User: The surface this binder covers is a patch of strands and loops on RPABC3, a subunit shared by RNA polymerases I, II and III, here from Basidiomycota.

Target sequence: MAAAGILFDDLFTIRELDKGGPKFDRVSRLEAHSDNHDMNVTLDFHNELFPIQDKEKFSLALASDLNVDPTGQKDALDLSRLPSGTLADEWEYVMYGKVYKFDEGTQEKVKVYISFGGLLMCLEGNYRHISQITVGSEIYSLMRKS

Starting 68-residue minibinder: GWTLREILKIMLPFGMSRKQYEKLKELVKKLPPEDQKIFEEYQEYLMEAIENGKFPNEELLEEFLKQQ

Co-folded model of the target and the binder:
Amino acid sequence: MAAAGILFDDLFTIRELDKGGPKFDRVSRLEAHSDNHDMNVTLDFHNELFPIQDKEKFSLALASDLNVDPTGQKDALDLSRLPSGTLADEWEYVMYGKVYKFDEGTQEKVKVYISFGGLLMCLEGNYRHISQITVGSEIYSLMRKS
Amino acid sequence: GWTLREILKIMLPFGMSRKQYEKLKELVKKLPPEDQKIFEEYQEYLMEAIENGKFPNEELLEEFLKQQ
């Protein structure tokens, strides 16, 4: 049984970073392909908070709530007090957003669109891997380099 | 550089990673002192809101900013 609240996870390899030229703002756009579910992702992210380069790998999880810690702890505002080796140490970059579109197409190639405060994600692939994601739901992206 | 608003929008006390939080603190130190104080006030605002059963979202942030 997957951990409570996890709707999707996979390991991605970046194929393109900032295609179409650099900007002077703090946001980059990556395009990546996953190892396990044959998914494609396009994602905007804060490049100083998640300094990742082309061809690097990262883990991506999508969760319905932040209670993805096996212990169920979610009460500490001051993260400096959390023990090492917990959820706070497993993920490097977290965004909060809302699913705003699900394009079901042929089910073999569907697209889910998520906005994280204006930073956009498009996750594309077989419906079976993203079937738990629903339009209008609140969602968290959890990322770490591999 | 980063604006105060941008930093506040990505502060997620329930799910913020330790690495993200430490990076945010580094970014805050680059802000003017008055903005650093607002960041600290927002942390307190979030703690109080959480104790009252509210979750961080853009509506809570906008409510805080209107008080400034």

How are changes judged?

Model: Each variant is compared with the reference, the best design so far. All structures and effects are computed predictions, not measurements.

User: Take tyrosine in place of Trp2 and methionine in place of Phe55, both in binder loops. Trp2 rests on target Arg26 and Glu48, hydrogen bonding to the latter; Phe55 has no steady contact. Say whether this raises predicted binding.

Model: It does, greatly, and this becomes the reference. Tyr2 keeps tryptophan's contacts, while Met55 reaches target Tyr96, Gly97, Lys98 and Glu138. Binder Pro13 and Gln20 also gain packing. Flexible methionine may fit where a ring cannot, though neither change is tested alone.

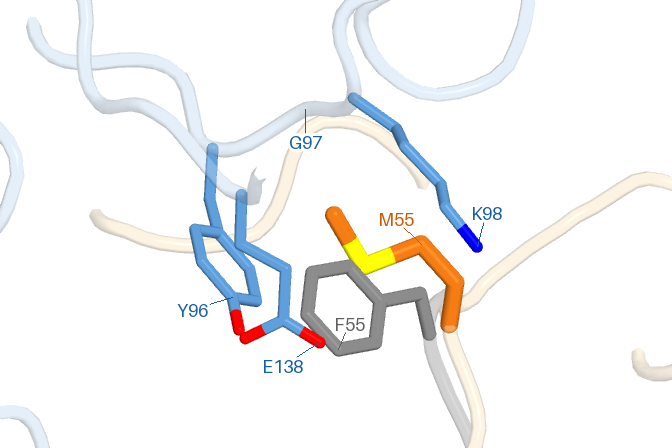
Methionine in place of Phe55 near Tyr96, Gly97, Lys98 and Glu138, with the old binder laid onto the new pose (old side chain gray, new orange, target blue). The close-ups each come from a single predicted structure, whose polar contacts are dashed; the description keeps to bonds found in a majority of the models.

User: Gln20, in the binder's second helix, packs against target Leu49, Tyr93 and Val94 and hydrogen bonds to Val94's backbone. With asparagine in place of Gln20, is the variant a stronger predicted binder?

Model: No, far weaker, with no reliable bound arrangement. Asparagine keeps the amide but is one carbon shorter, probably too short to reach that backbone.

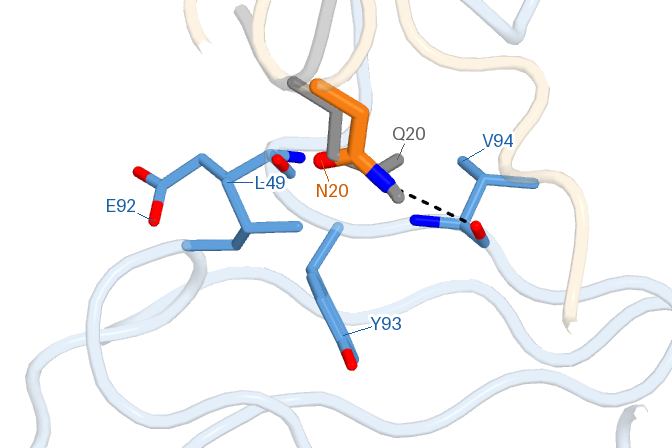
Asparagine in place of Gln20, near target Leu49, Tyr93 and Val94.

User: Consider tyrosine in place of Phe14 and valine in place of Gly15. In this binder loop, Phe14 contacts target Leu77 and bonds backbone to backbone with Tyr96; Gly15 grazes Val94, Met95 and Tyr96. Explain whether the variant gains or loses predicted affinity.

Model: It loses affinity. Tyr14 contacts target Ala76, Leu77 and Tyr96, and Val15 meets Val94, Tyr96 and Tyr140. But the backbone bond disappears, and binder Pro13, Ser17 and Arg18 each lose a contact. Branched valine may distort the loop.

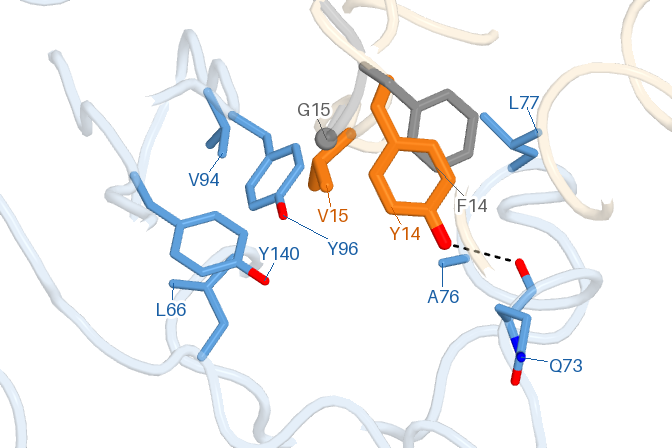
Tyrosine in place of Phe14 and valine in place of Gly15, near target Leu77, Val94 and Tyr96.

User: Try tryptophan in place of Tyr2 and glutamate in place of Lys19. Tyr2 lies on target Arg26 and Glu48; Lys19, in the second helix, forms a salt bridge with target Glu92. Does modelled binding rise?

Model: It doesn't; it falls sharply, and the binder's placement becomes uncertain. Tryptophan works in the starting design, so the likelier cause is Glu19 facing the target's like-charged Glu92.

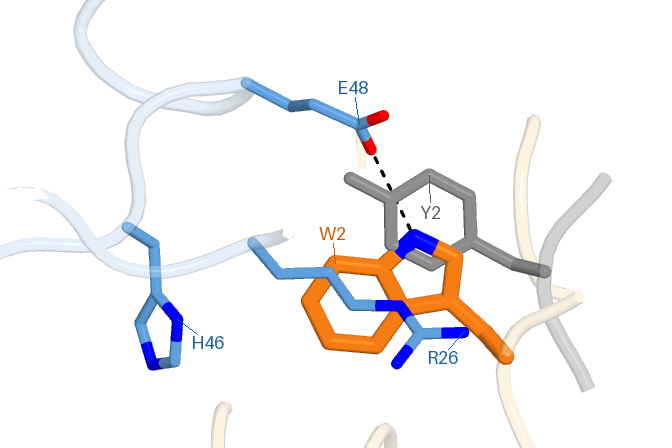
Tryptophan in place of Tyr2, near target Arg26, His46 and Glu48.

User: What about glutamine in place of both Tyr2 and Leu12? Tyr2 covers target Arg26 and Glu48, and Leu12, in the first helix, touches target Gly117. Is this a stronger predicted binder?

Model: No, much weaker, without a dependable docking position. Losing either the ring or leucine's nonpolar surface could be responsible.

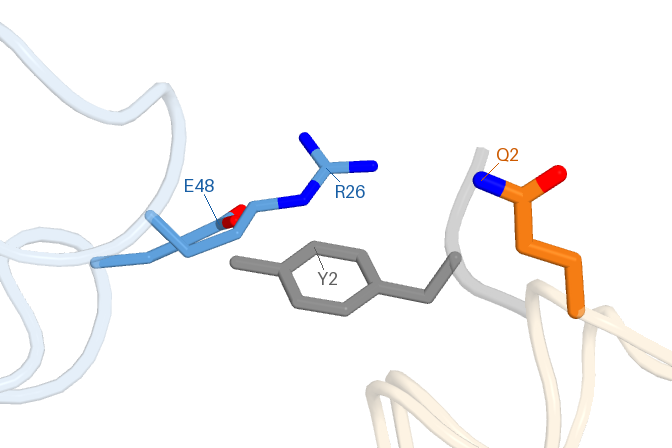
Glutamine in place of Tyr2, laid onto the earlier pose beside target Arg26 and Glu48.

User: Take aspartate in place of Glu6 and histidine in place of Gln20. Glu6, in the first helix, pairs with target Arg26, and Gln20 bonds to target Val94's backbone. Is predicted affinity gained or lost?

Model: Much is lost, and no convincing complex forms. Aspartate may fall short of the arginine, and histidine's ring may not reproduce glutamine's bond; the effects can't be separated.

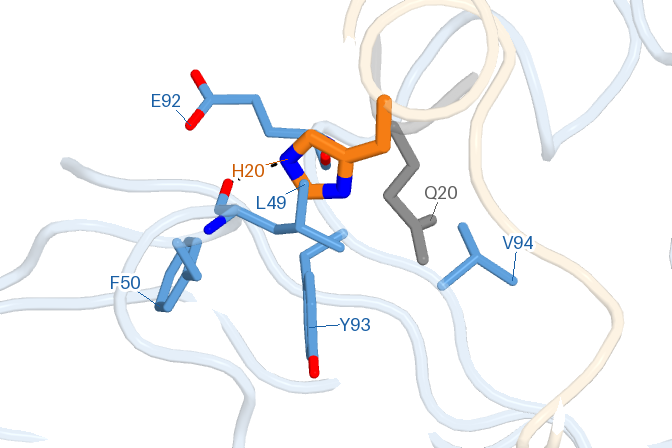
Histidine in place of Gln20, near target Leu49, Tyr93 and Val94.

User: Leu27, in the binder's second helix, only brushes target Glu48. Say whether serine in place of Leu27 raises computed binding.

Model: It doesn't; it lowers it severely, leaving no trustworthy placement. So faint a contact doesn't explain that. Perhaps leucine supports the binder's own fold.

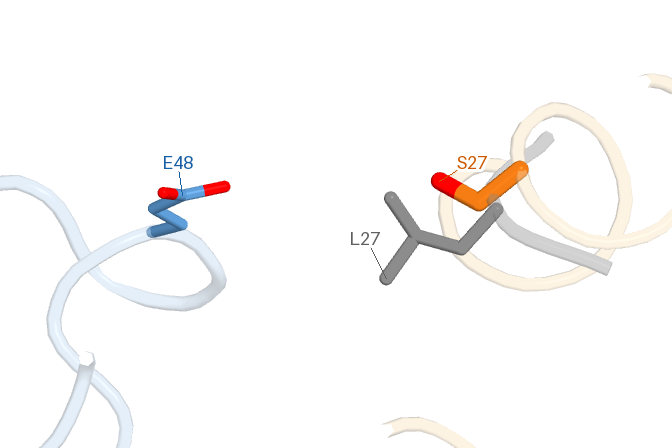
Serine in place of Leu27, near target Glu48.

User: Lys9, in the first helix, hardly reaches target His46. Is the variant with aspartate in place of Lys9 a stronger predicted binder?

Model: No, weaker. Asp9 makes the same marginal contact, so contacts offer no explanation. Aspartate suits helices poorly, and this acidic target may disfavor extra negative charge.

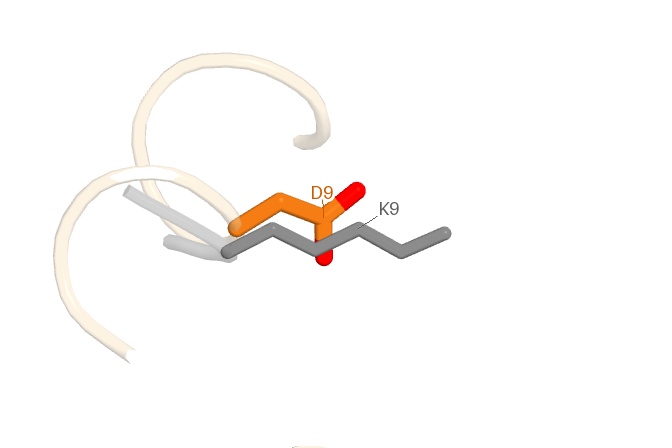
Aspartate in place of Lys9, with no target residue close enough to draw.

User: In the reference, the second helix's Tyr21 has no consistent target contact. Explain whether tryptophan in place of Tyr21 gains or loses predicted affinity.

Model: Neither; affinity is about conserved, and the reference stands. Trp21 reaches target Ser80, and binder Ile50 meets target Leu77, but these contacts apparently add little.

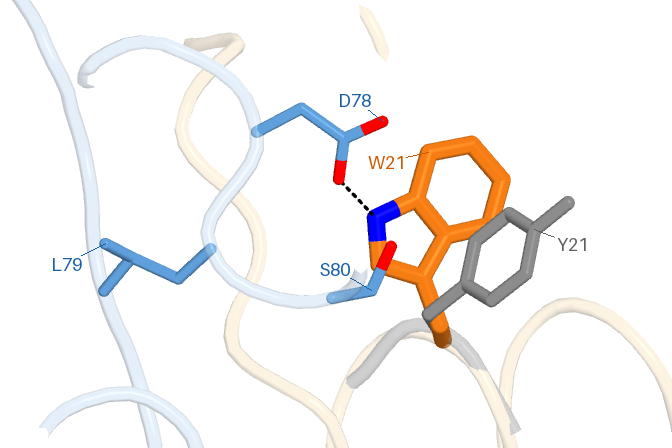
Tryptophan in place of Tyr21, near target Asp78, Leu79 and Ser80.

User: Now pair tyrosine in place of Phe14 with valine in place of Ile50. Phe14 contacts target Leu77 and Tyr96's backbone; Ile50, in the third helix, has no steady partner. Does predicted binding rise?

Model: It does, and this becomes the reference. Tyr14 packs against target Leu77 and Tyr96 and hydrogen bonds to Lys74's backbone, while Val50 skims Lys74 and Tyr96. The new hydroxyl may help, though the credit could be shared. This also suggests Val15 caused the earlier loss.

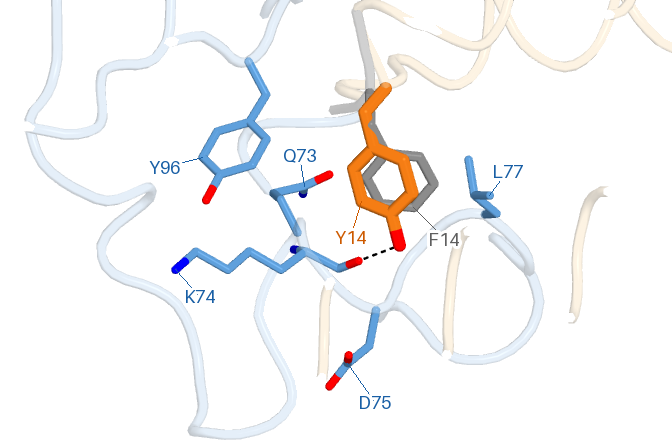
Tyrosine in place of Phe14, near target Lys74, Leu77 and Tyr96.

User: Consider phenylalanine in place of Gln43 and leucine in place of Met55. Gln43, in the third helix, grazes target Leu77; Met55 lies across target Tyr96, Gly97, Lys98 and Glu138. Is the variant a stronger modelled binder?

Model: No, far weaker, with no settled position on the target. Branched leucine may lack methionine's reach, or Phe43 may crowd its neighbors.

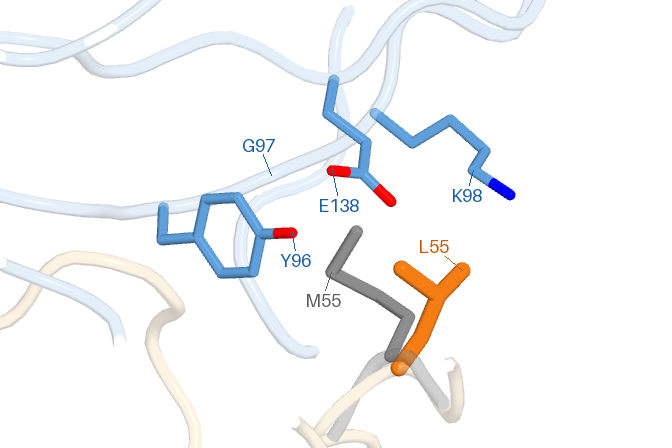
Leucine in place of Met55, laid onto the earlier pose beside target Tyr96, Gly97, Lys98 and Glu138.

User: Try leucine in place of Lys9 and phenylalanine in place of Ile10, both in the first helix. Lys9 brushes target His46; Ile10 packs against His46 and Leu49. Is predicted affinity gained or lost?

Model: It is lost. Leu9 stays marginal, while Phe10 keeps isoleucine's partners and adds target Arg26. Binder Pro13 and Leu24 gain contacts too, so contacts don't explain the decline. The ring may fit awkwardly, or lysine's charge may be missed.

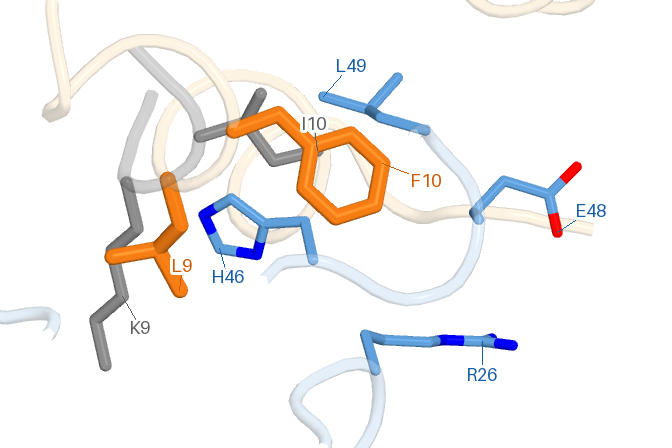
Phenylalanine in place of Ile10 and leucine in place of Lys9, near target Arg26, His46 and Leu49.

User: Take tryptophan in place of Gly15 and methionine in place of Gln20. Gly15 skims target Val94 through Tyr96; Gln20 contacts Tyr93 and bonds to Val94. Say whether this raises predicted binding.

Model: It doesn't; it lowers it greatly, and no credible arrangement emerges. Methionine lacks the amide for that bond, and tryptophan may overfill the space around glycine. Either could suffice.

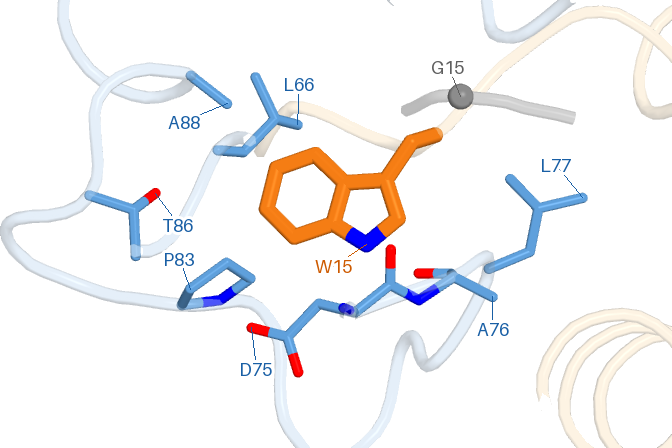
Tryptophan in place of Gly15, near target Ala76, Leu77 and Pro83.

User: Ser17, just before the second helix, touches target Glu92 and hydrogen bonds to its backbone. With alanine in place of Ser17, is the variant a stronger predicted binder?

Model: No, weaker. Ala17 still touches Glu92 but loses the bond. Binder Arg18 and Gln20 each lose a contact, while Met16 gains one and Met47 switches partners. The hydroxyl probably helps position this segment.

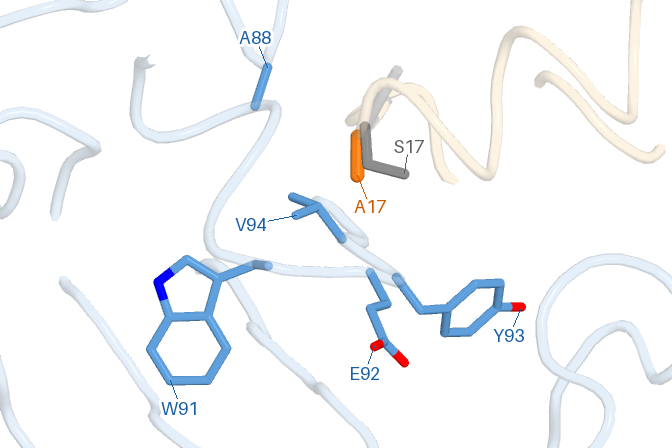
Alanine in place of Ser17, near target Trp91, Glu92 and Tyr93.

User: Consider leucine in place of Tyr2 and isoleucine in place of Gln43. Tyr2 rests on target Arg26 and bonds to Glu48; Gln43 just reaches target Leu77. Explain whether the variant gains or loses computed affinity.

Model: It loses heavily, and its docking is unresolved. Leucine offers neither a ring nor a side-chain hydrogen bond, which may matter, though Ile43 could also contribute.

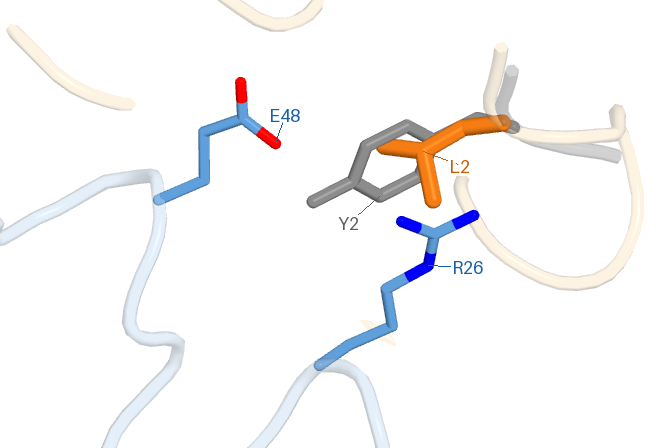
Leucine in place of Tyr2, laid onto the earlier pose beside target Arg26 and Glu48.

User: Ile10 sits against target His46 and Leu49. Does methionine in place of Ile10 raise predicted binding?

Model: It does, making this the reference. Met10 keeps both partners and adds target Glu48, and binder Lys9's backbone now bonds to His46. Binder Met11 meets target Leu79, Tyr14 shifts from Leu77 to Asp78, and Arg18 loses two hydrogen bonds. A longer, flexible side chain seems to seat the helix better.

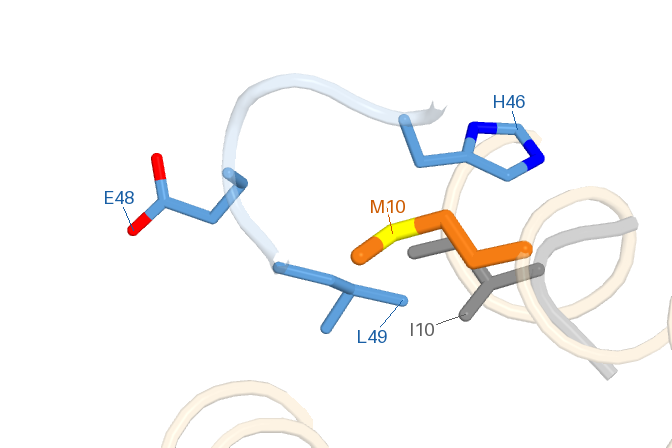
Methionine in place of Ile10, near target His46, Glu48 and Leu49.

User: Which design is best overall?

Model: That one, carrying Tyr2, Met10, Tyr14, Val50 and Met55. It has a confidently modelled interface and is predicted to bind far better than the start.

Final sequence: GYTLREILKMMLPYGMSRKQYEKLKELVKKLPPEDQKIFEEYQEYLMEAVENGKMPNEELLEEFLKQQ

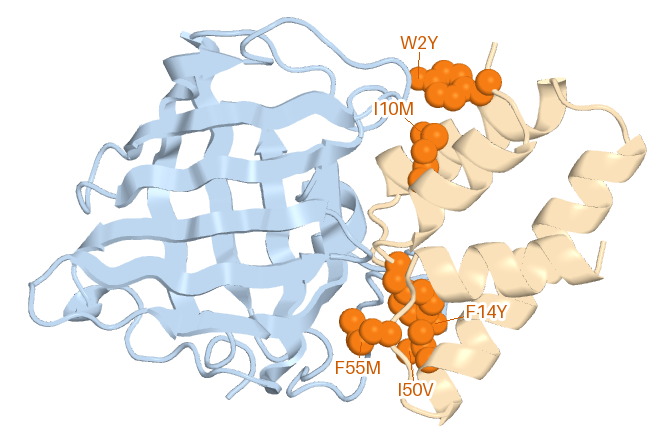
The final complex, target pale blue and binder pale orange, with side chains that differ from the start as orange spheres.

User: What does this target want from a binder?

Model: Along the target's Glu92 to Val94 stretch, the predictions favor polar side chains that reach its backbone: binder Ser17 and Gln20, each supported by a single change. Binder Lys19 and Arg18 supply positive charge beside target Glu92 and Asp89.

Around target Arg26, His46, Glu48 and Leu49, they favor a hydrogen-bonding aromatic at binder position 2, glutamate at 6 and flexible methionine at 10. Near target Tyr96, they favor binder Tyr14, Gly15 and Met55. Of these, only Met10 is tested alone.

The predictions argue against shortening Gln20, removing Ser17's hydroxyl, replacing Leu27 with a small polar residue or putting an acid at 9. Less certainly, because other changes accompany them, they disfavor an acid at 19, bulk at 15 and nonpolar residues at 43.